The target was a DUF2203 family protein from Actinomycetota, with the sequence: MSLFSVPEARDELARLRPVLAEIVVLRADAAELAASLQDGGPPTDLGGLPEFKAAQARLDDLMSSVQATGAELKGFAPLLVDFPAELDGVPVLLCWLEGDEGLTWYHRADLGFAGRRPLP

The starting design was a 93-residue minibinder: LKELVNQFLDAVKEMQRNPSYESAKRVLQLAAEALERIANDPGLEYNKADVWVIYFMSKIAHNTVFMTTGDFDKIREQEEVLRRIKEAYNQLS

Predicted complex (target, then binder):
Amino acid sequence: MSLFSVPEARDELARLRPVLAEIVVLRADAAELAASLQDGGPPTDLGGLPEFKAAQARLDDLMSSVQATGAELKGFAPLLVDFPAELDGVPVLLCWLEGDEGLTWYHRADLGFAGRRPLP
Amino acid sequence: LKELVNQFLDAVKEMQRNPSYESAKRVLQLAAEALERIANDPGLEYNKADVWVIYFMSKIAHNTVFMTTGDFDKIREQEEVLRRIKEAYNQLS
Repeated sequence: MSLFSVPEARDELARLRPVLAEIVVLRADAAELAASLQDGGPPTDLGGLPEFKAAQARLDDLMSSVQATGAELKGFAPLLVDFPAELDGVPVLLCWLEGDEGLTWYHRADLGFAGRRPLP
Repeated sequence: LKELVNQFLDAVKEMQRNPSYESAKRVLQLAAEALERIANDPGLEYNKADVWVIYFMSKIAHNTVFMTTGDFDKIREQEEVLRRIKEAYNQLS
């Protein structure tokens, strides 16, 4: 089982920032495209079905690259990235929510997101 | 199939209006039913756009599950449903 220290997770998050930023852009593009493909949906300048397929394929690739670091991508909208860790012998997930400036939160692995607390 | 896709789209509208565990669960259940039916019936006519919309919206619905419930068993159950959806999607995409 591979665990992150807090500094390791912070370093990995820093390296992941461009990937996460691209996910956010493509997620918005895909949402706009999906809406436009519905009957009566709002128009878009982004394109049609081929552009929607390409956006989803790129999103899947980017999300896979997040998972490849050992981080867990738990949420898609908003993004929630968890880094498996241990604090004082207790299994935790160091968590980053879209909009957080850095990695400053955690929750116990057995409590889920509702148990979210600031890191000391 | 058309009816199932329409039920899915209606469930998505309900989830967007009233996000909850139950509304998100219904979206995920209908997504799995629709994509697995398409994947398991090679002669079935379907709109490829529907496959991609269903997969995209299922990720939104899964997000709604963990944002609206703290129940670990409910979250784990719906993670398995999403895994089924992704498997069917990969076969079709």

The site combined a helical surface of the target, including A30, A31, L49, F52, K53, Q56 and D60, with strands and loops carrying K74 through A77, L80 and F113. The binder laid its third helix across both parts, with three of its side chains gathered around target F76. All structures and outcomes described here were predicted by computation, and none was measured at the bench.

The first variant carried K59E. Binder K59, midway along helix 3, had formed a salt bridge with target D60 and rested against F76. The variant ranked lower than the start, and the binder could no longer be placed reliably on the target. A carboxylate next to D60 probably turned an attraction into a repulsion.

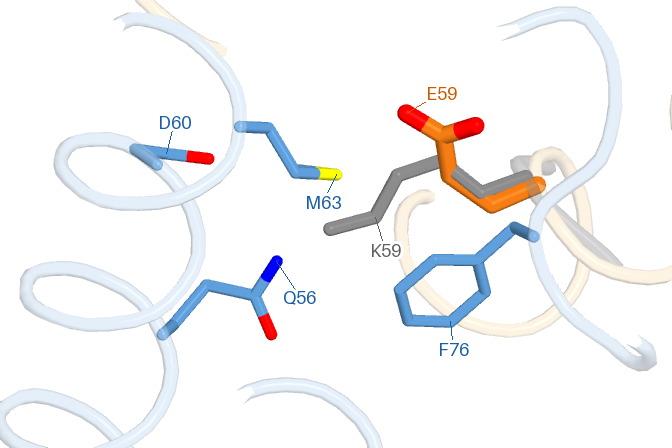
Binder K59E beside target Q56, D60, M63 and F76, with the old side chain gray, the new one orange and target residues blue. Here and below, any dashes link polar atoms that lie close in one sampled model; only those that persist from model to model count as bonds in the text.

A49I+F56L+F66L altered three points along helix 3. Binder A49 had touched target L49, F56 had sat among target A30, A31, Q56 and F76, and F66 had lain against target K74 and L80. The modelled interface deteriorated, leaving no dependable binding geometry. Lost aromatic surface or crowding at position 49 could have been responsible, but the three effects could not be separated.

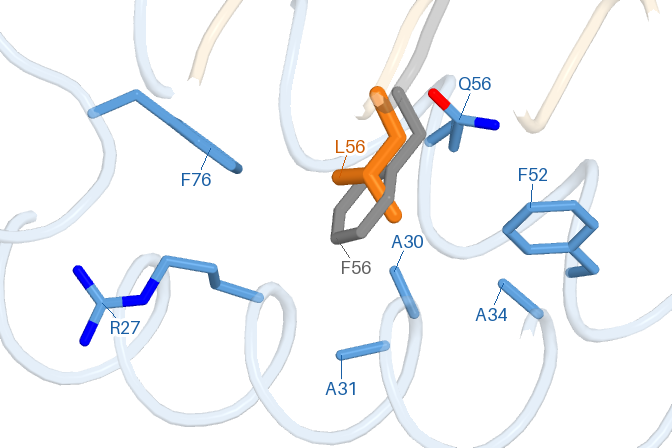
Binder F56L among target A30, A31, F52, Q56 and F76.

Next came W52Y+N63K+E79D. Binder W52 had covered target L49, F52 and K53 and made a backbone hydrogen bond with Q56. Binder N63 had hydrogen-bonded to the backbone of target F76 and A77, while E79, on helix 4, only grazed target K74. This combination ranked lower, and its placement was uncertain. The smaller ring and the long lysine were both plausible causes, since each replaced a well-connected residue.

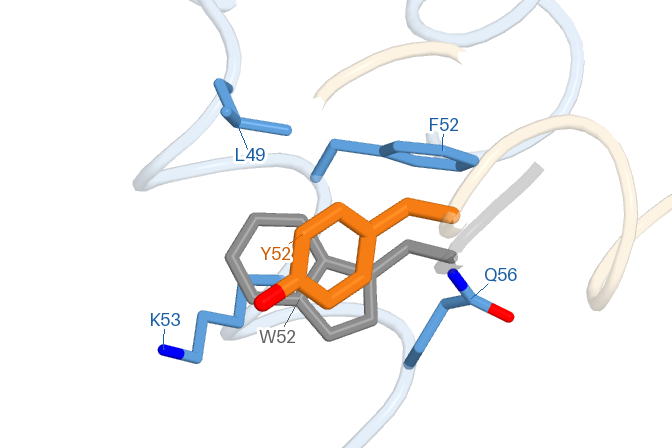
Binder W52Y beside target L49, F52, K53 and Q56.

V53S+F56M replaced the valine that leaned on target F52 and the ring that reached target A30, A31, Q56 and F76. It ranked below the start, with no convincing docked arrangement. A small polar serine and a flexible methionine together probably offered too little firm nonpolar surface.

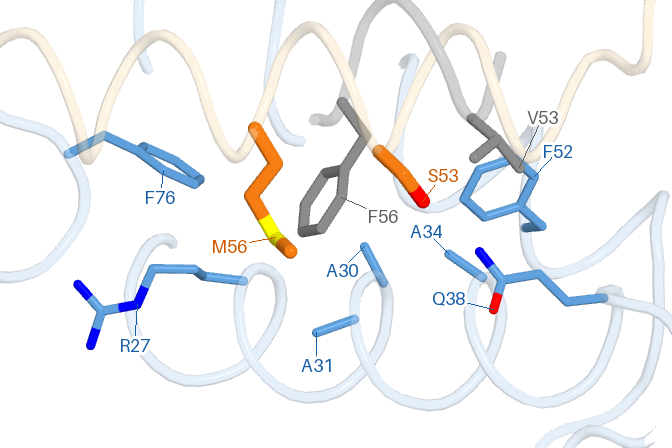
Binder V53S+F56M near target A30, A31, A34, F52 and F76.

N63T changed only the asparagine that lay against target G75 and A77 and bonded to the backbone of F76 and A77. The modelled interface improved, and this variant became the running best. Threonine kept the packing and the hydrogen bond to F76, although the bond to A77 was lost, as was one between binder Y55 and target D60. The contacts therefore did not explain the gain. Perhaps the compact, less flexible threonine fitted the target backbone more readily.

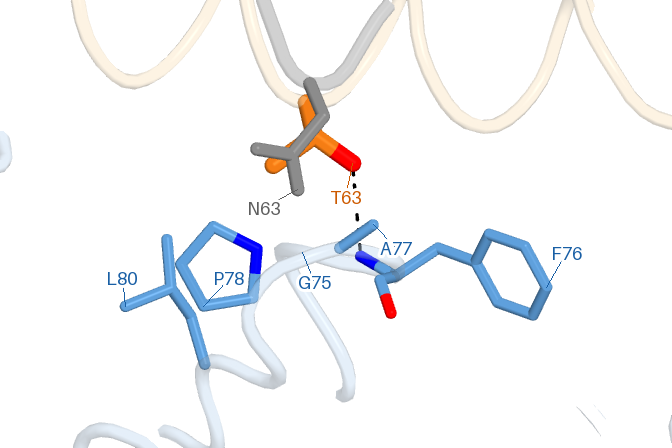
Binder N63T against target G75, F76, A77, P78 and L80.

With T63 carried forward, F56I replaced a ring that now touched target A30, A31, A34, F52, Q56 and F76. The variant ranked far lower, and no trustworthy complex emerged. Isoleucine is hydrophobic too, but its short, branched shape presumably could not span the space between the target's helices and F76.

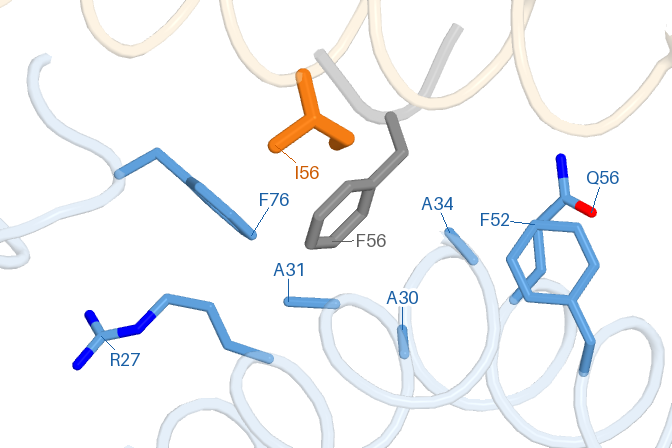
Binder F56I among target A30, A31, A34, F52, Q56 and F76.

K48M changed a lysine early in helix 3 that had no persistent contact with the target. The ranking was essentially unchanged, and the N63T design remained the running best. Methionine found no lasting partner either, which probably accounted for the neutral result. The hydrogen bond from binder Y55 to target D60 returned without evident benefit.

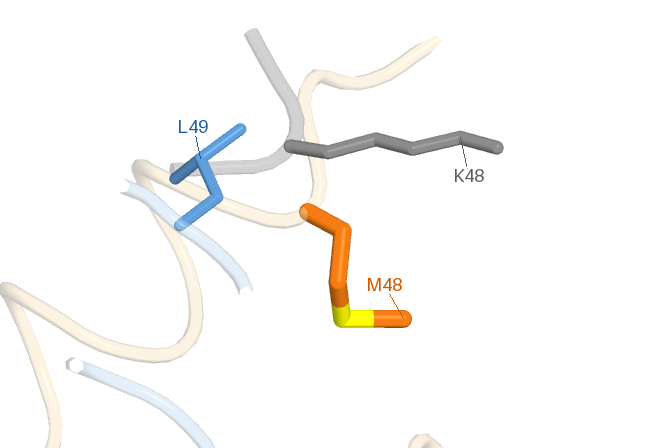
Binder K48M near target L49.

In V53N+F56M, the residues replaced were the valine, now against target A34 and F52, and the neighbouring ring between target F52 and F76. The modelled interface deteriorated sharply, and the binder's position became unreliable. As with the earlier serine and methionine pair, the likely trouble was a polar group on a nonpolar patch, the missing ring, or both.

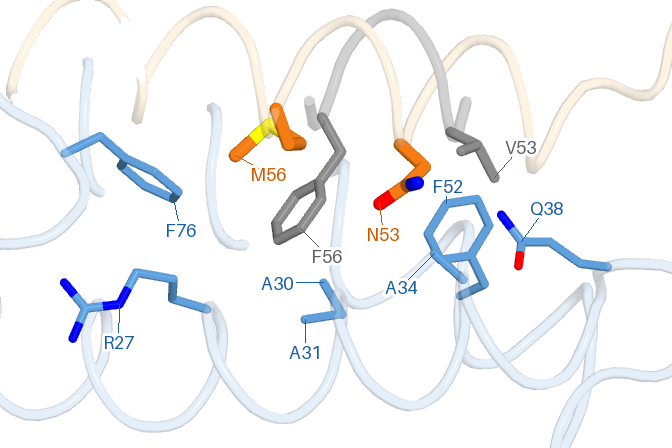
Binder V53N+F56M near target A30, A31, A34, F52 and F76.

T63W put tryptophan where threonine had met target G75 and A77 and bonded to the backbone of F76. It ranked far below the running best and gave no credible placement. The binder helix ran close to the target backbone here, so an indole probably had too little room, and the hydrogen-bonding hydroxyl was gone as well.

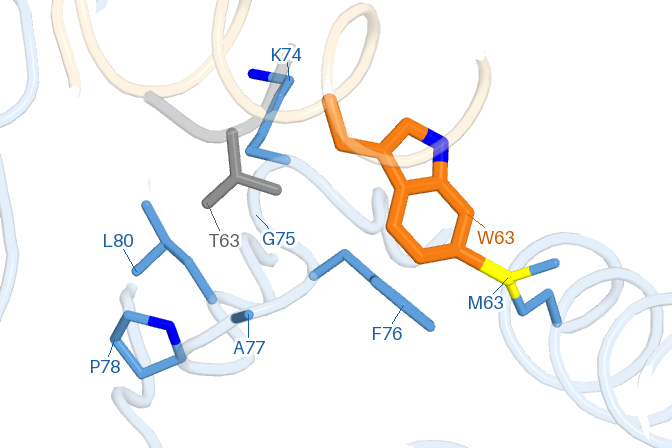
Binder T63W beside target K74, G75, F76, A77 and L80.

V53W enlarged the side chain that touched target A34 and F52. This variant ranked lower. Tryptophan kept A34 and reached target Q38 but left F52. Binder A49 also lost target L49, and binder F56 lost A34, although Y55 regained its bond to target D60. The large ring seems to have settled away from F52 and disturbed the packing nearby.

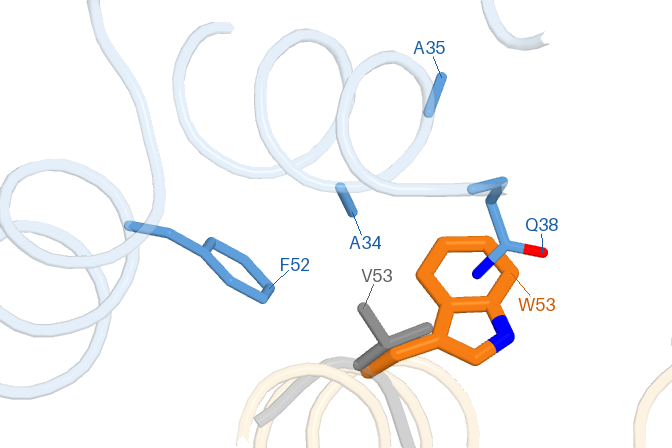
Binder V53W with target A34, A35, Q38 and F52.

K48L+V53D paired a change at the unengaged lysine with one at the valine lying on target A34 and F52. The modelled interface deteriorated greatly, and no new contacts could be assigned with confidence. Since methionine had been tolerated at 48, aspartate was the likelier cause, as burying a charge against nonpolar side chains is costly.

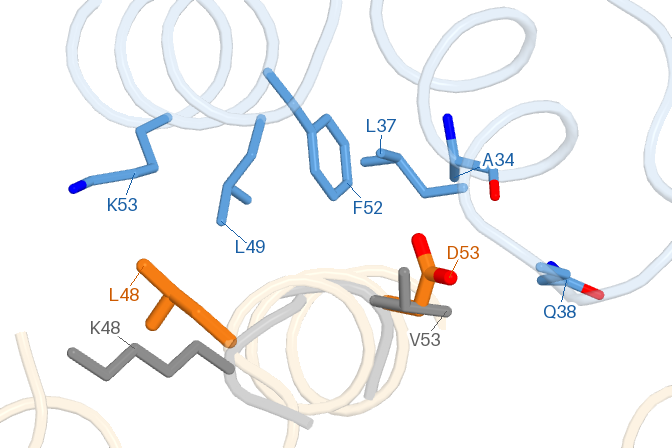
Binder K48L+V53D laid onto the earlier design's pose, near target A34, L37, L49, F52 and K53.

F56Q exchanged the ring that bridged target A30, A31, F52 and F76 for an amide. The variant ranked much lower, without a well-defined binding mode. Glutamine has reasonable reach, but it would have brought a polar tip into largely nonpolar surroundings and offered no broad face for packing.

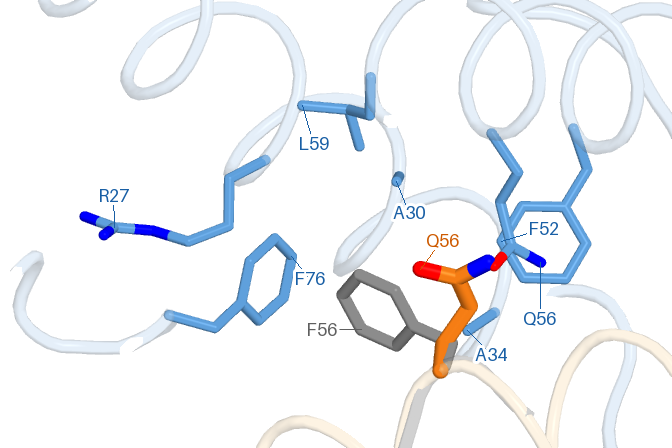
Binder F56Q laid onto the earlier design's pose, among target R27, A30, A34, F52 and F76.

F56G removed that same side chain from between target F52 and F76 altogether. It too ranked far lower, and the binder's location was left in doubt. Glycine probably left a cavity in the middle of the interface, and it may also have loosened helix 3.

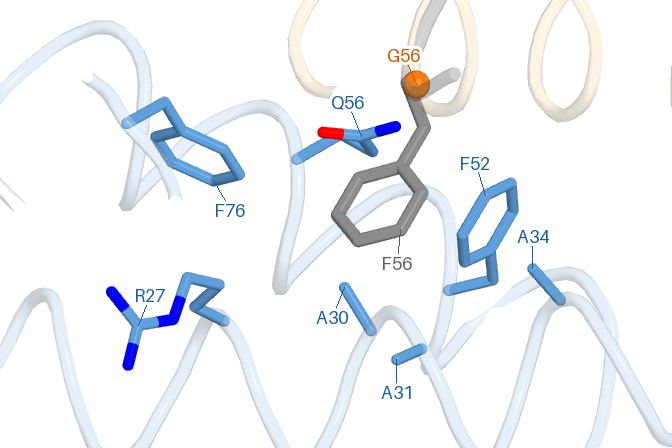
Binder F56G with target A30, A31, A34, F52, Q56 and F76.

A49Q lengthened the alanine whose only partner was target L49. The modelled interface deteriorated. Glutamine nevertheless retained L49, reached target L37 and hydrogen-bonded to its backbone, so the contacts gave no clear explanation. The cost of ordering and desolvating a long polar side chain may have exceeded what it added.

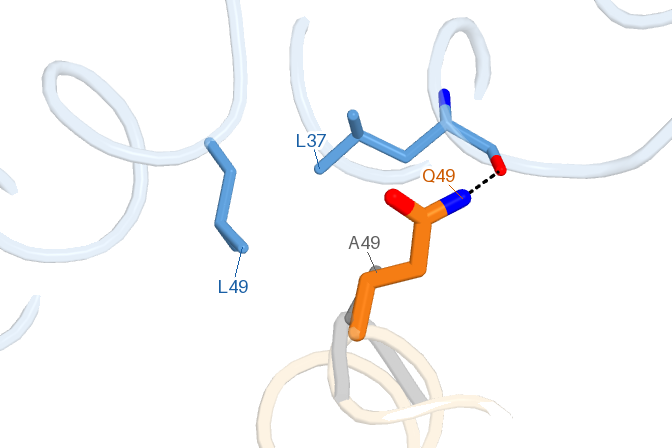
Binder A49Q beside target L37 and L49.

V53M+F56T changed the two binder residues that shared target A34 and F52. The pair ranked far below the running best, with no reliable model of the complex. Threonine was probably too short and polar to stand in for the ring, in keeping with the other replacements at 56, although the methionine's own effect remained unknown.

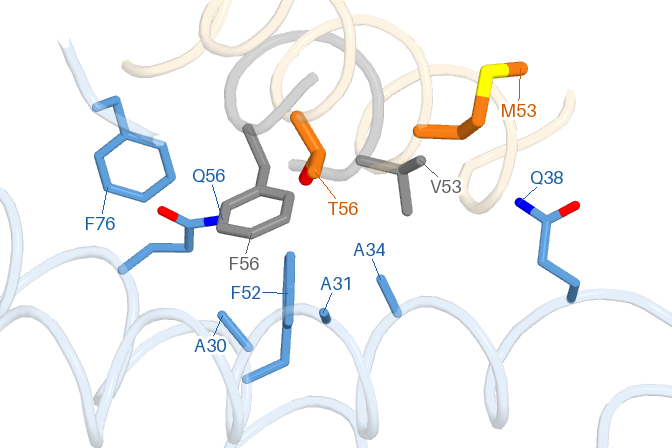
Binder V53M+F56T near target A30, A31, A34, F52 and F76.

V53I+K59L added a carbon to the valine on target A34 and F52 and replaced the lysine that paired with target D60 and touched F76. The modelled interface improved greatly, and both changes joined T63 in the running best. Binder I53 kept the valine's partners and added target L37, while L59 stayed on F76 without the salt bridge. Binder W52 and Y55 now packed against target Q56, although W52 lost its backbone hydrogen bond there and its contact with target L49, and binder F56 lost target A34. Fuller nonpolar packing probably outweighed these losses, but neither change could be credited alone. The salt bridge was dispensable in this setting, which suggested that K59E had suffered mainly from its negative charge.

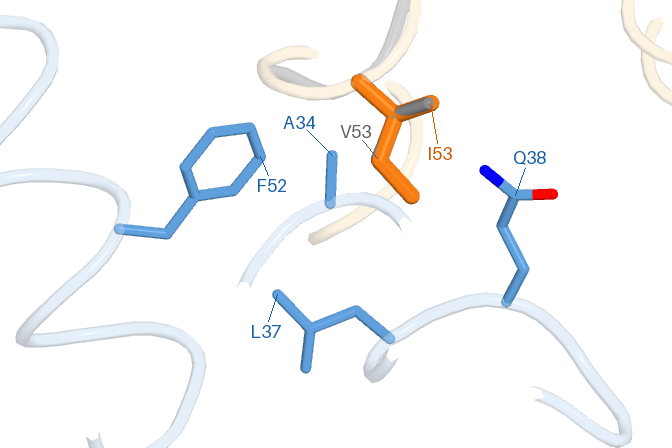
Binder V53I against target A34, L37, Q38 and F52.

F66V shortened a side chain late in helix 3 that lay against target K74, L80 and F113. The variant ranked higher and became the running best. Valine only brushed those three residues, so added contact could not account for the result. The ring may have been slightly too bulky for this edge of the site, and its removal may have let the rest of the helix sit more comfortably.

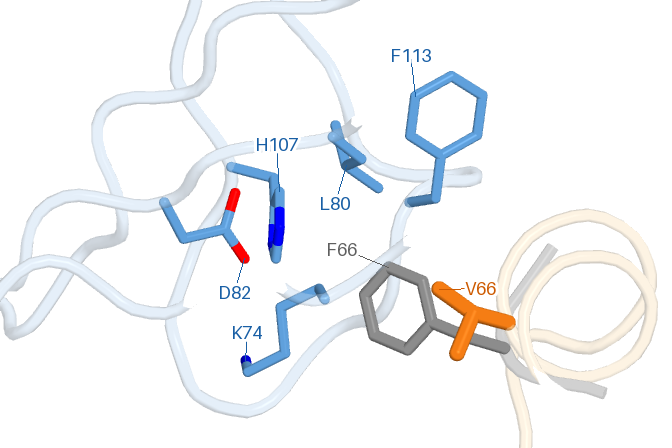
Binder F66V near target K74, L80, D82, H107 and F113.

L9Y+K48E+F72L involved three binder helices. L9, on helix 1, had only skimmed target Q38, K48 had by now made a glancing contact with target L49, and F72, on helix 4, had rested on the target loop at A109, D110 and L111. The modelled interface improved, and all three changes were kept. Y9 packed against Q38, E48 lay on L49 and formed a salt bridge with target K53, and L72 retained only D110. The new charge pair and the tyrosine's longer reach were plausible contributors, though none of these changes was tested alone.

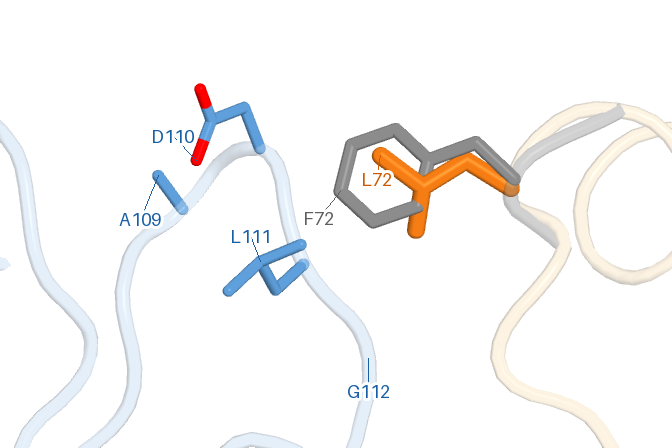
Binder F72L beside target A109, D110, L111 and G112.

The best design overall carried L9Y+K48E+V53I+K59L+N63T+F66V+F72L and ranked far higher than the start, with a confidently predicted interface. Its sequence was: LKELVNQFYDAVKEMQRNPSYESAKRVLQLAAEALERIANDPGLEYNEADVWIIYFMSLIAHTTVVMTTGDLDKIREQEEVLRRIKEAYNQLS

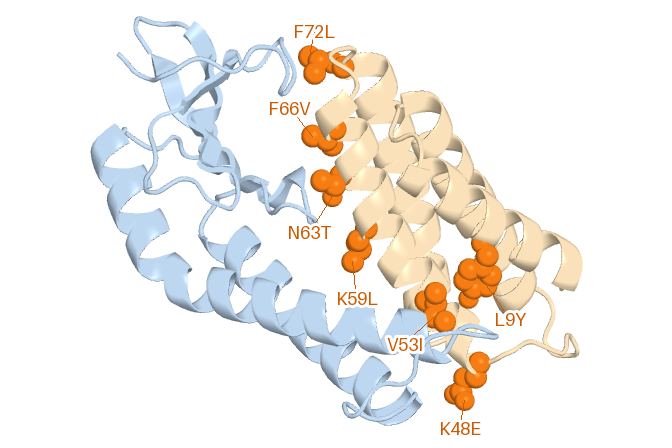
The final complex, with the target pale blue, the binder pale orange and side chains that differ from the start as orange spheres.

Against this target, the predictions favored a largely nonpolar helical face centred on binder F56, which in the final design touched target R27, A30, A31, F52 and F76. Every variant that replaced this phenylalanine ranked lower. Around it, binder W52 covered target F52, K53 and Q56, Y55 met target Q56, I60 touched target F76, and M67 reached target P78 and F113, though none of these four was varied alone. Medium aliphatic side chains were favored as a pair at binder positions 53 and 59, with isoleucine facing target A34, L37 and F52 and leucine on target F76.

The predictions also favored compact residues on the flanks: alanine at binder position 49, valine at 66, and at 63 a threonine able to hydrogen-bond to the target backbone. A glutamate at 48 facing target K53, a tyrosine at 9 and a leucine at 72 were favored as a group. The features to avoid, by the same predictions, were the loss of the ring at binder position 56, tryptophan at 53 or 63, a negative charge at 59 beside target D60, and probably any polar or charged side chain at 53.